# Designing a helical binder for GADD45 alpha, step by step

The target is GADD45 alpha, a stress-response protein, here from a ray-finned fish.

Target sequence: MCNMTFEEPCGDNATERMDSVEKALEEVLTAALPQGCITVGVYEAAKSLNVDPDNVVLCLLATDEEDVKDVALQIHFTLIQAFCCENDINIFRVNNMRRLAEILEGVKPGGESMDLHCVLVTNPQSSTWKDPALGKLNRFCRDSRGLDQWVPVINLPER

Starting binder, a minibinder of 65 residues: DKEFIDLLKLFLEMAEKLIKKLKKRIKEMDKDGDGGSARKKFMKFMLKEIMEDKEKLKKILKAYA

In silico complex, binder last:
């Protein structure tokens, strides 16, 4: 009988690492918001990426269940993902669009609905981010690409 | 509508930039003797997918014309 079939791999599991990554993402977004370093919307994101990709630090893609049938949106997502990878821009998918909306509530004061399908974080006036939270996100992206090159998924927990 | 047409045009521009970059990288890999590598095969696959997506965007844009 092979003893390897009943042994469960444990250790530093995805839950612990994902929890740290989730907190890091919230910290970066919360810090970027008052500095005016947040761009929301697929149109505004595509514009920024085409004009000045070197200024973009982080890209987030978010979908809900209805979006899977939107062929144009899926094409736009594929192109954004490829563009970010080719320009060495870290990119994630976010599973909780509602929580993302709560974090970004102040981006468009005035009650306008926000297109949260794509959100960019750009560099502040001081040229580069030195926040350790961004370092954690960058390491997570690098490690994920070493495994399968897919855009990793981050959960933003309720609260 | 005009906003959607503008969006399609932005993504067509992005696709053209990607195609140009990928073709250049594949050509550079040929010069380095990497012609059969798994990475080069993957980049060729990506290039094909992006060219197909560009054609799909063109069809959508034509339908709005």
């Amino acid at each position: 009988m092979c003893n390897m079939t009943f042994e469960e791999p444990c250790g530093d599991n995805a839950t612990e690492r994902m929890d740290s990554v989730e907190k890091a993402l919230e910290e970066v977004l919360t810090a970027a918001l008052p500095q005016g370093c947040i761009t929301v919307g697929v149109y505004e994101a595509a514009k920024s990426l085409n004009v000045d990709p070197d200024n973009v630090v982080l890209c987030l893609l978010a979908t809900d269940e209805e979006d899977v049938k939107d062929v144009a949106l899926q094409i736009h997502f594929t192109l954004i993902q490829a563009f970010c990878c080719e320009n060495d821009i870290n990119i994630f998918r976010v599973n909780n669009m509602r929580r993302l909306a709560e974090i970004l509530e102040g981006v468009k004061p005035g009650g306008e609905s926000m297109d949260l399908h794509c959100v960019l974080v750009t560099n502040p006036q001081s040229s580069t981010w030195k926040d350790p939270a961004l370092g954690k996100l960058n390491r997570f992206c690098r490690d994920s690409r070493g495994l399968d090159q897919w855009v990793p998924v981050i959960n933003l927990p309720e609260r | 509508d005009k906003e959607f047409i503008d969006l399609l045009k932005l993504f067509l521009e992005m696709a053209e930039k990607l195609i140009k970059k990928l073709k250049k990288r594949i050509k550079e890999m040929d010069k380095d003797g990497d012609g059969g590598s798994a990475r080069k095969k993957f980049m060729k696959f990506m290039l094909k997918e992006i060219m197909e997506d560009k054609e799909k965007l063109k069809k959508i844009l034509k339908a709005y014309a």

The site is a helical surface of the target, spanning Val42 to Asn50 and Val71 to Asn87, and the binder meets it with two helices. All structures here are computed, and so is every verdict on whether binding rises, falls or holds; nothing is measured. Each step mutates the reference, the best binder so far, which begins as the starting design.

## L7F and K21R

What happens when two first-helix side chains grow? Binder Leu7 rests against target Val42, Tyr43 and His76, while Lys21 hydrogen-bonds to target Asn87.

Predicted affinity decreases. Phe7 keeps the same partners and Arg21 adds target Glu86, but binder Glu13 leaves target Asn50. The rigid ring may fit less comfortably than leucine.

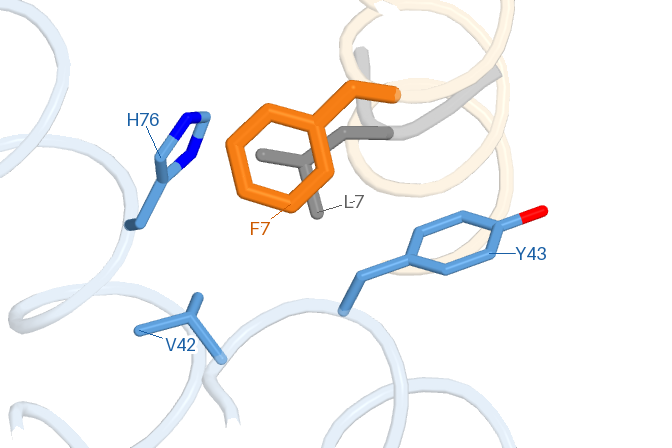
L7F beside target Val42, Tyr43 and His76, with the old side chain gray, the new one orange and target residues blue. Each close-up shows one of several predicted models, with close polar atoms joined by dashes; only those that persist from model to model count as bonds in the text.

## F11K, E13D and K56N

How do these polar replacements fare? Binder Phe11 sits among target Val42, Ala46, His76, Leu79 and Ile80; Glu13 touches target Asn50, and Lys56 target Ile75.

The calculation strongly disfavors them and cannot place the binder reliably. Lysine at 11 is the likeliest cause, since burying a charge among nonpolar groups is costly.

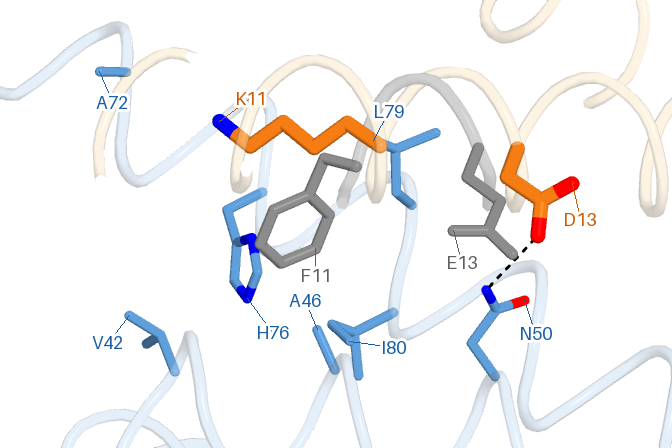
F11K and E13D near target Val42, Ala46, Asn50, Leu79 and Ile80.

## K21N, M46I and D53V

What follows from a shorter polar residue and two branched ones? Binder Lys21 bonds to target Asn87, Met46 grazes target Ala82, and Asp53 lies against target Ile75.

This set is disfavored by the calculation. Ile46 settles on Ala82 and Val53 adds target Leu79, but Asn21 trades its bond for contact with target Glu86. Binder Met14 loses target Leu49 and Leu79, so the gains may come at the first helix's expense.

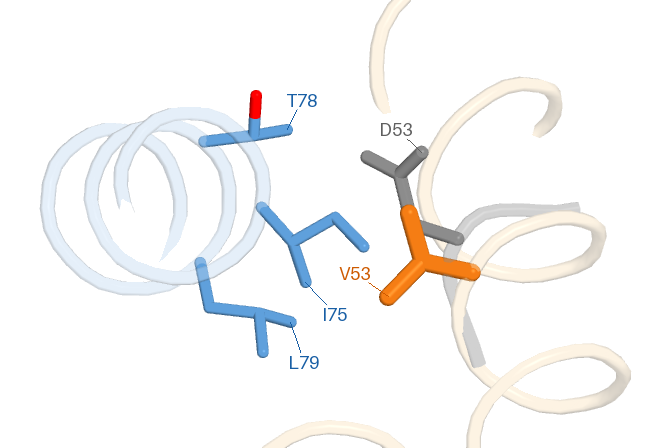
D53V with target Ile75, Thr78 and Leu79.

## L7N, K17Y and D53Y

How does the site receive an amide and two tyrosines? Binder Leu7 covers target Val42, Tyr43 and His76. Lys17 touches target Phe83 and bonds to the Asn50 backbone, and Asp53 meets target Ile75.

The result is a decrease in predicted affinity. Tyr53 adds target Leu79 and a hydrogen bond to His76, but Asn7 retains only Tyr43 and Tyr17 only Phe83. Binder Phe11 also loses target Ile80, suggesting disturbed nonpolar packing.

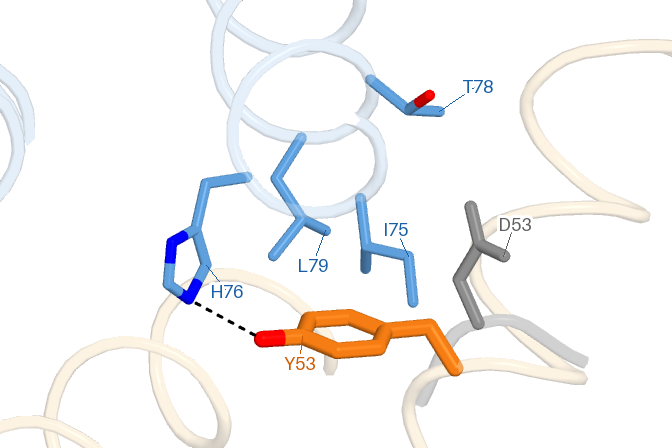
D53Y with target Ile75, His76, Thr78 and Leu79.

## F11L and L22A

What do smaller nonpolar residues do? Binder Phe11 spans target Val42, Ala46, His76, Leu79 and Ile80, and Leu22 leans on target Glu86.

Predicted affinity drops. Leu11 reaches only His76 and Leu79, and Ala22 scarcely meets Glu86. Leucine probably leaves the ring's space partly empty.

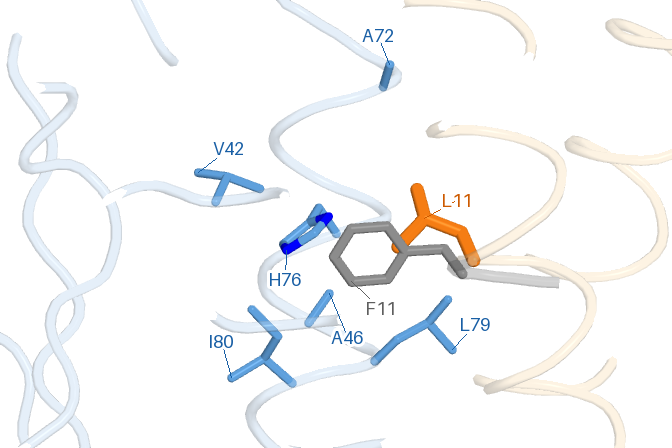
F11L among target Val42, Ala46, His76, Leu79 and Ile80.

## I50V and D53Y

What if one second-helix residue shrinks while another grows? Binder Ile50 touches target Leu79, and Asp53 target Ile75.

The calculation disfavors the pair. Val50 keeps Leu79 and Tyr53 adds target Thr78, yet binder Met14 again loses target Leu49 and Leu79. A bulkier nonpolar surface at 53 may shift how the first helix sits.

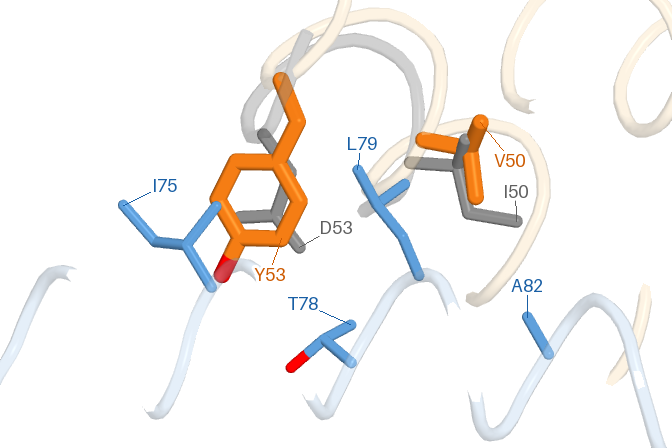
D53Y and I50V near target Ile75, Thr78, Leu79 and Ala82.

## D6M and A38L

Do nonpolar residues at the margins make a difference? Binder Asp6 only brushes target Tyr43, and Ala38 has no lasting target contact.

Predicted affinity increases, and this design becomes the reference. Met6 lies against Tyr43, while Leu38 just grazes target Asp148. A long side chain probably covers the aromatic ring better than aspartate, though either mutation could contribute.

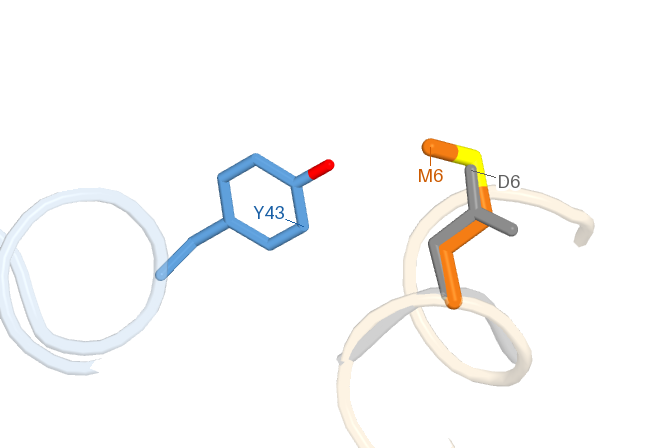
D6M beside target Tyr43.

## M46N and I60M

What comes of moving a methionine along the second helix? In the current reference, binder Met46 touches target Ala82, and Ile60 makes no regular contact.

The move is favored by the calculation, and both mutations are carried forward. Asn46 lets go of the target, but Met60 reaches target Ala72. Its flexible chain may extend the packing to a spot that isoleucine misses.

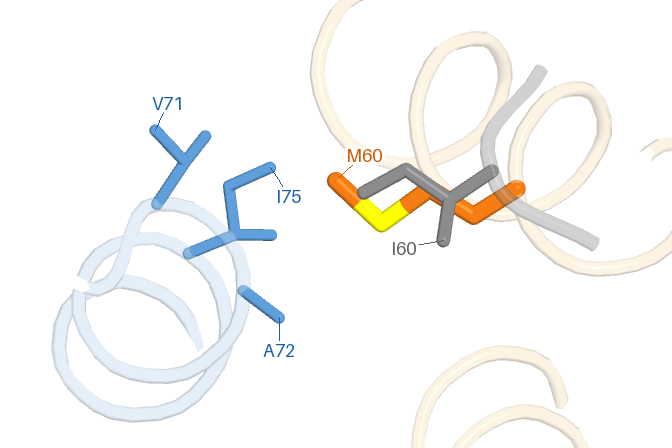
I60M near target Val71, Ala72 and Ile75.

## F4L and L18N

How does the first helix respond to these replacements? Binder Phe4 contacts target Ala72, and Leu18 nestles against target Ala82, Phe83 and Glu86.

Predicted affinity falls. Leu4 loses its contact, while Asn18 keeps Ala82 and Phe83 and bonds to the target backbone at Leu79 and Phe83. Those bonds may not repay the cost of taking an amide out of water.

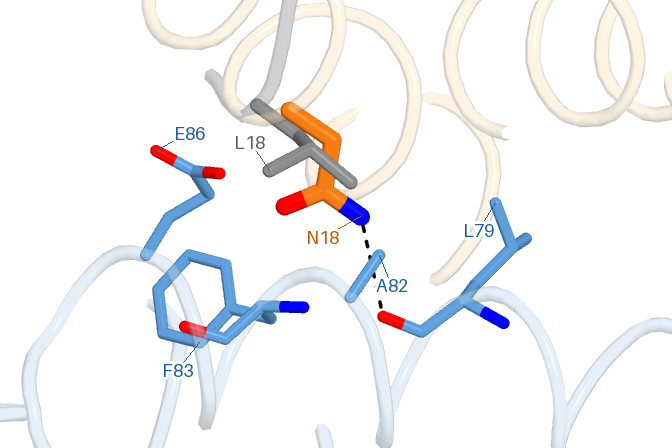
L18N with target Leu79, Ala82, Phe83 and Glu86.

## L7T, L10I and F42A

What do two beta-branched residues and an alanine bring? Binder Leu7 touches target Val42, Tyr43 and His76. Leu10 meets target Tyr43, Ala46 and Lys47 and forms a backbone hydrogen bond with Asn50. Binder Phe42 has no stable target contact.

The calculation favors this trio, making it the new reference. Thr7 keeps only His76, Ile10 preserves leucine's contacts, and Ala42 stays clear. Binder Lys21 gains a bond to the target's Glu86 backbone, and Met60 adds target Val71. The binder may have settled differently, but the contacts do not single out a cause.

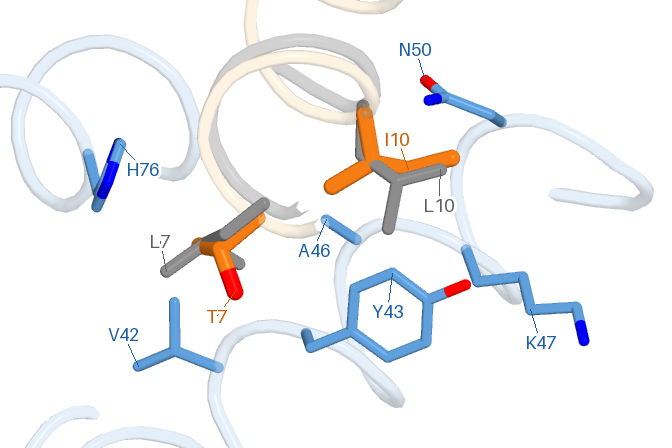
L10I and L7T near target Val42, Tyr43, Ala46, Lys47, Asn50 and His76.

## K21R and D53A

What is the effect of changing two charged residues? Binder Lys21 bonds to target Asn87 and the Glu86 backbone, and Asp53 touches target Ile75.

Predicted affinity is essentially unchanged, so the reference stays. Arg21 adds a salt bridge with Glu86, and Ala53 touches target Leu79 instead of Ile75. Water may compete with that bridge, limiting its worth.

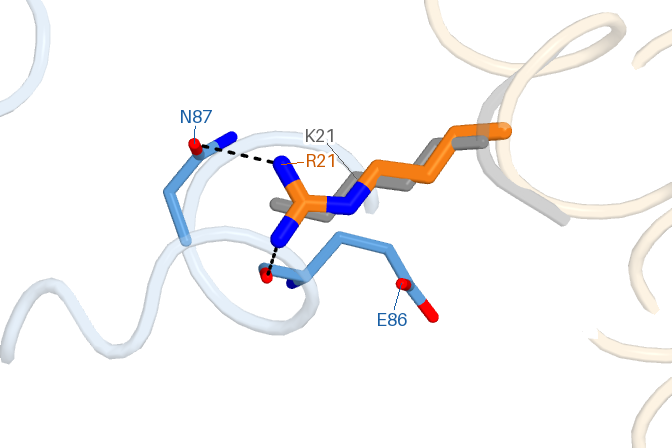
K21R with target Glu86 and Asn87.

## K17R and K21N

How much do these lysines matter? Binder Lys17 lies along target Asn50 and Phe83, while Lys21 bonds to target Glu86 and Asn87.

The calculation shows no real preference, and the reference stands. Arg17 keeps both partners, whereas Asn21 disengages. The bonds at 21 thus appear dispensable.

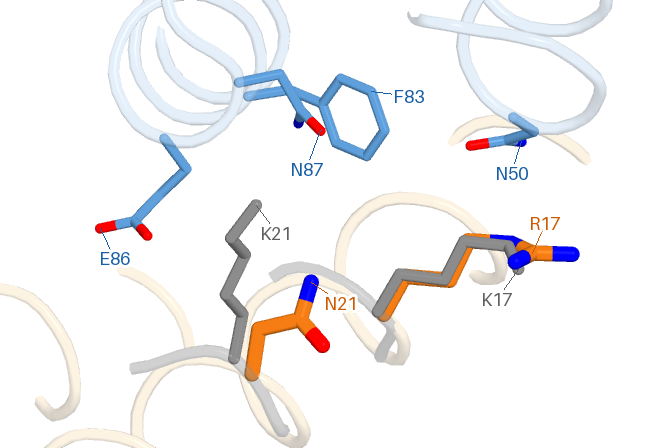
K17R and K21N near target Asn50, Phe83, Glu86 and Asn87.

## K21R, R25K and I50S

What happens when lysine and arginine trade places and an isoleucine becomes serine? Binder Lys21 bonds to target Glu86 and Asn87, Arg25 forms a salt bridge with Glu86, and Ile50 skims target Leu79 and Ala82.

Predicted affinity holds about level, leaving the reference in place. Arg21 loses Asn87, Lys25 keeps the bridge, and Ser50 remains marginal. Either positive side chain seems able to pair with Glu86.

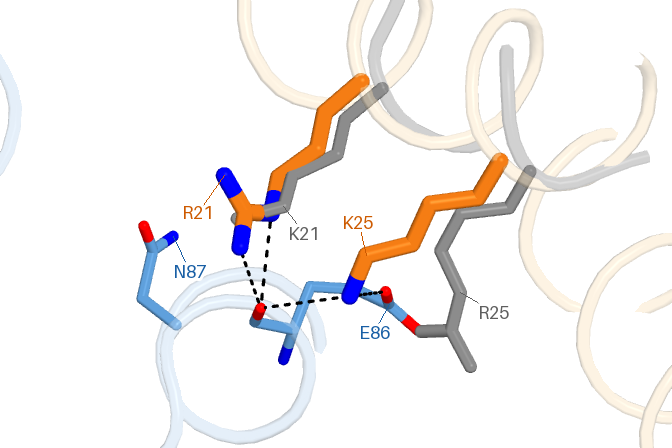
K21R and R25K beside target Glu86 and Asn87.

## I10K, M14T and A15F

How does the middle of the first helix take new side chains? Binder Ile10 meets target Tyr43, Ala46, Lys47 and Asn50. Met14 touches target Ala46, Leu49, Leu79, Ile80 and Phe83, and Ala15 faces Leu79.

Predicted affinity decreases sharply, and no dependable binding arrangement emerges. Lys10 could repel Lys47, Thr14 could leave a cavity, and Phe15 could crowd Leu79; their effects cannot be separated.

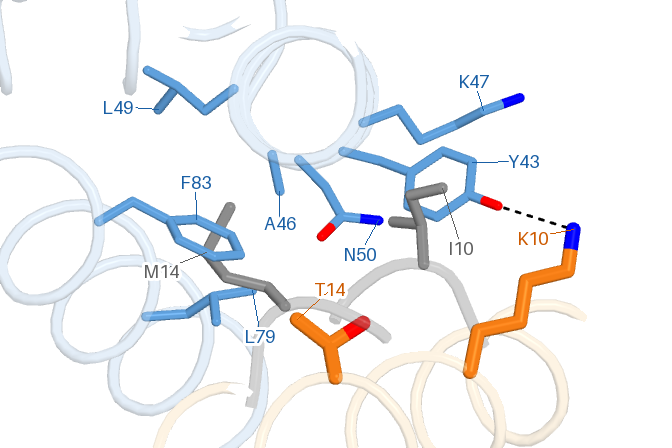
M14T and I10K near target Tyr43, Ala46, Lys47, Leu49, Leu79 and Phe83.

## M6Q, L18R and K56Y

What do glutamine, arginine and tyrosine offer here? Binder Met6 touches target Tyr43; Leu18 meets target Ala82, Phe83 and Glu86; and Lys56 rests on target Ile75.

They are disfavored by the calculation. Gln6 keeps Tyr43 and Tyr56 adds target Val71, while Arg18 forms a salt bridge with Glu86 but loses Phe83. As with asparagine, polar bonding at 18 seems a poor substitute for leucine's fit.

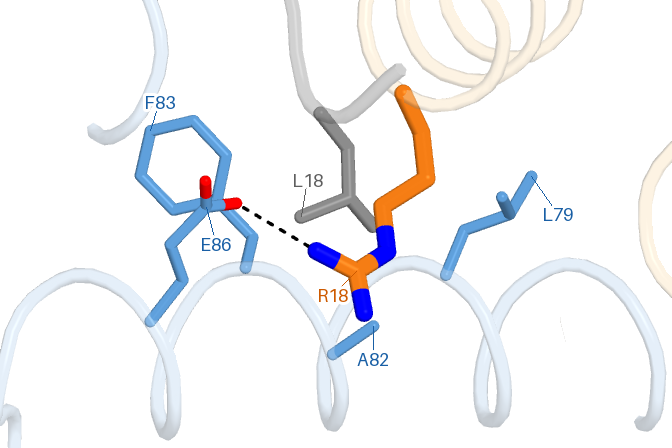
L18R with target Leu79, Ala82, Phe83 and Glu86.

## M6K and K56G

What if one position gains a lysine and another loses it? Binder Met6 rests on target Tyr43, and Lys56 on target Ile75.

Predicted affinity hardly moves, and the reference is retained. Lys6 still covers Tyr43, suggesting that its carbon chain can stand in for methionine. Gly56 makes no lasting contact, apparently at little cost.

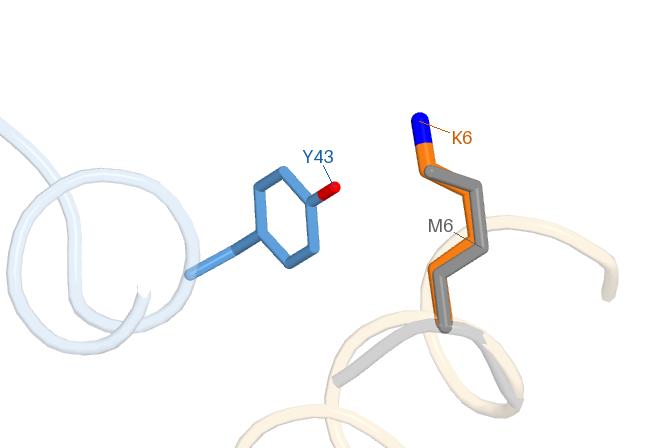
M6K beside target Tyr43.

## F11L and I50S

How does leucine at 11 behave in this reference, paired with serine at 50? Binder Phe11 contacts target Val42, Ala46, His76, Leu79 and Ile80, while Ile50 lightly touches target Leu79 and Ala82.

The calculation disfavors the combination. Leu11 misses Val42 and Ala46, and Ser50 only grazes Leu79. Since I50S appeared in a neutral step, the missing ring is the likelier cause.

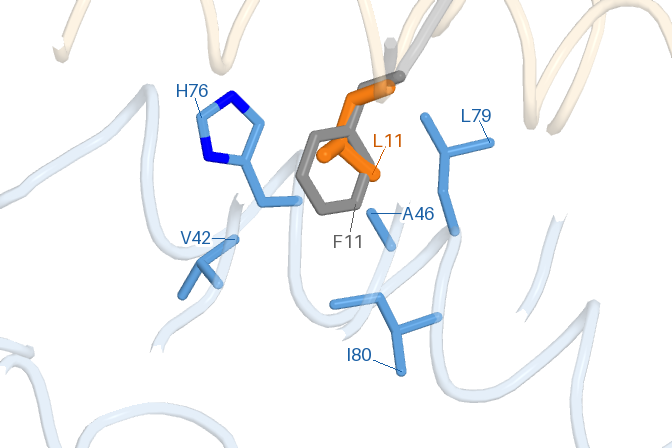
F11L with target Val42, Ala46, His76, Leu79 and Ile80.

## I10V and L22Y

What results from trimming one residue and enlarging another? Binder Ile10 contacts target Tyr43, Ala46, Lys47 and Asn50, and Leu22 touches target Glu86.

The calculation rates the design about equal to the reference, which remains. Val10 and Tyr22 keep the same partners, so both positions seem to allow some variation in size.

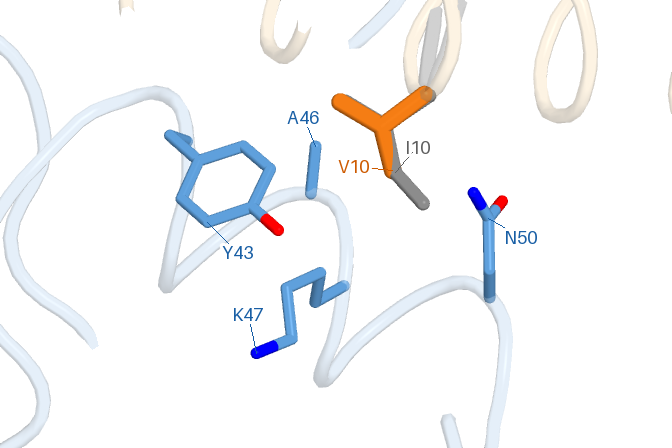
I10V near target Tyr43, Ala46, Lys47 and Asn50.

## L18Y and L57I

What happens when two leucines change shape? Binder Leu18 fits against target Ala82, Phe83 and Glu86, and Leu57 against target Ile75.

There is a large decrease in predicted affinity. Ile57 keeps Ile75, but Tyr18 loses Phe83, and binder Met14 loses target Ile80. The ring may be too bulky for this spot, although L57I could contribute.

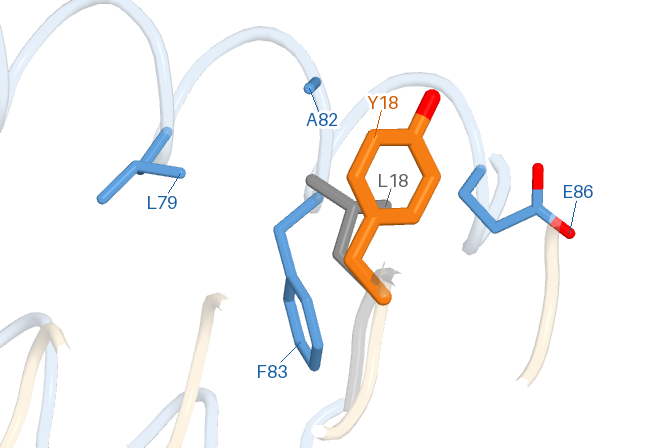
L18Y with target Leu79, Ala82, Phe83 and Glu86.

## What this target wants from a binder

The best design carries D6M, L7T, L10I, A38L, F42A, M46N and I60M. The calculation strongly favors it over the start and models its interface with confidence.

Final sequence: DKEFIMTLKIFLEMAEKLIKKLKKRIKEMDKDGDGGSLRKKAMKFNLKEIMEDKEKLKKMLKAYA

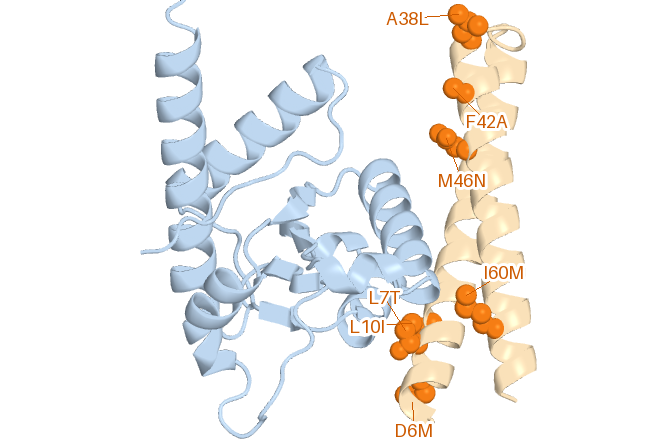
The final complex, with the target pale blue, the binder pale orange and the side chains that differ from the start as orange spheres.

The predictions favor a nonpolar core on the binder's first helix. Phenylalanine at 11 spans the target surface from Val42 and Ala46 to Leu79 and Ile80, methionine at 14 reaches Leu49 and Phe83, and leucine at 18 fits against Ala82 and Phe83. Position 10 suits a branched aliphatic residue, and the best design keeps a small alanine at 15.

Around that core, they favor a long side chain at binder position 6 over target Tyr43, and methionine at 60 against target Val71 and Ala72. Lysine or arginine at 25 pairs with target Glu86, while positions 21, 50 and 56 appear tolerant.

Since mutations always came in groups, these preferences are inferences. The predictions argue against charge or a smaller residue at binder position 11, polar or bulky replacements at 18, and valine or tyrosine at 53. Above all, they discourage adding contacts at the edge when the core's fit suffers for it.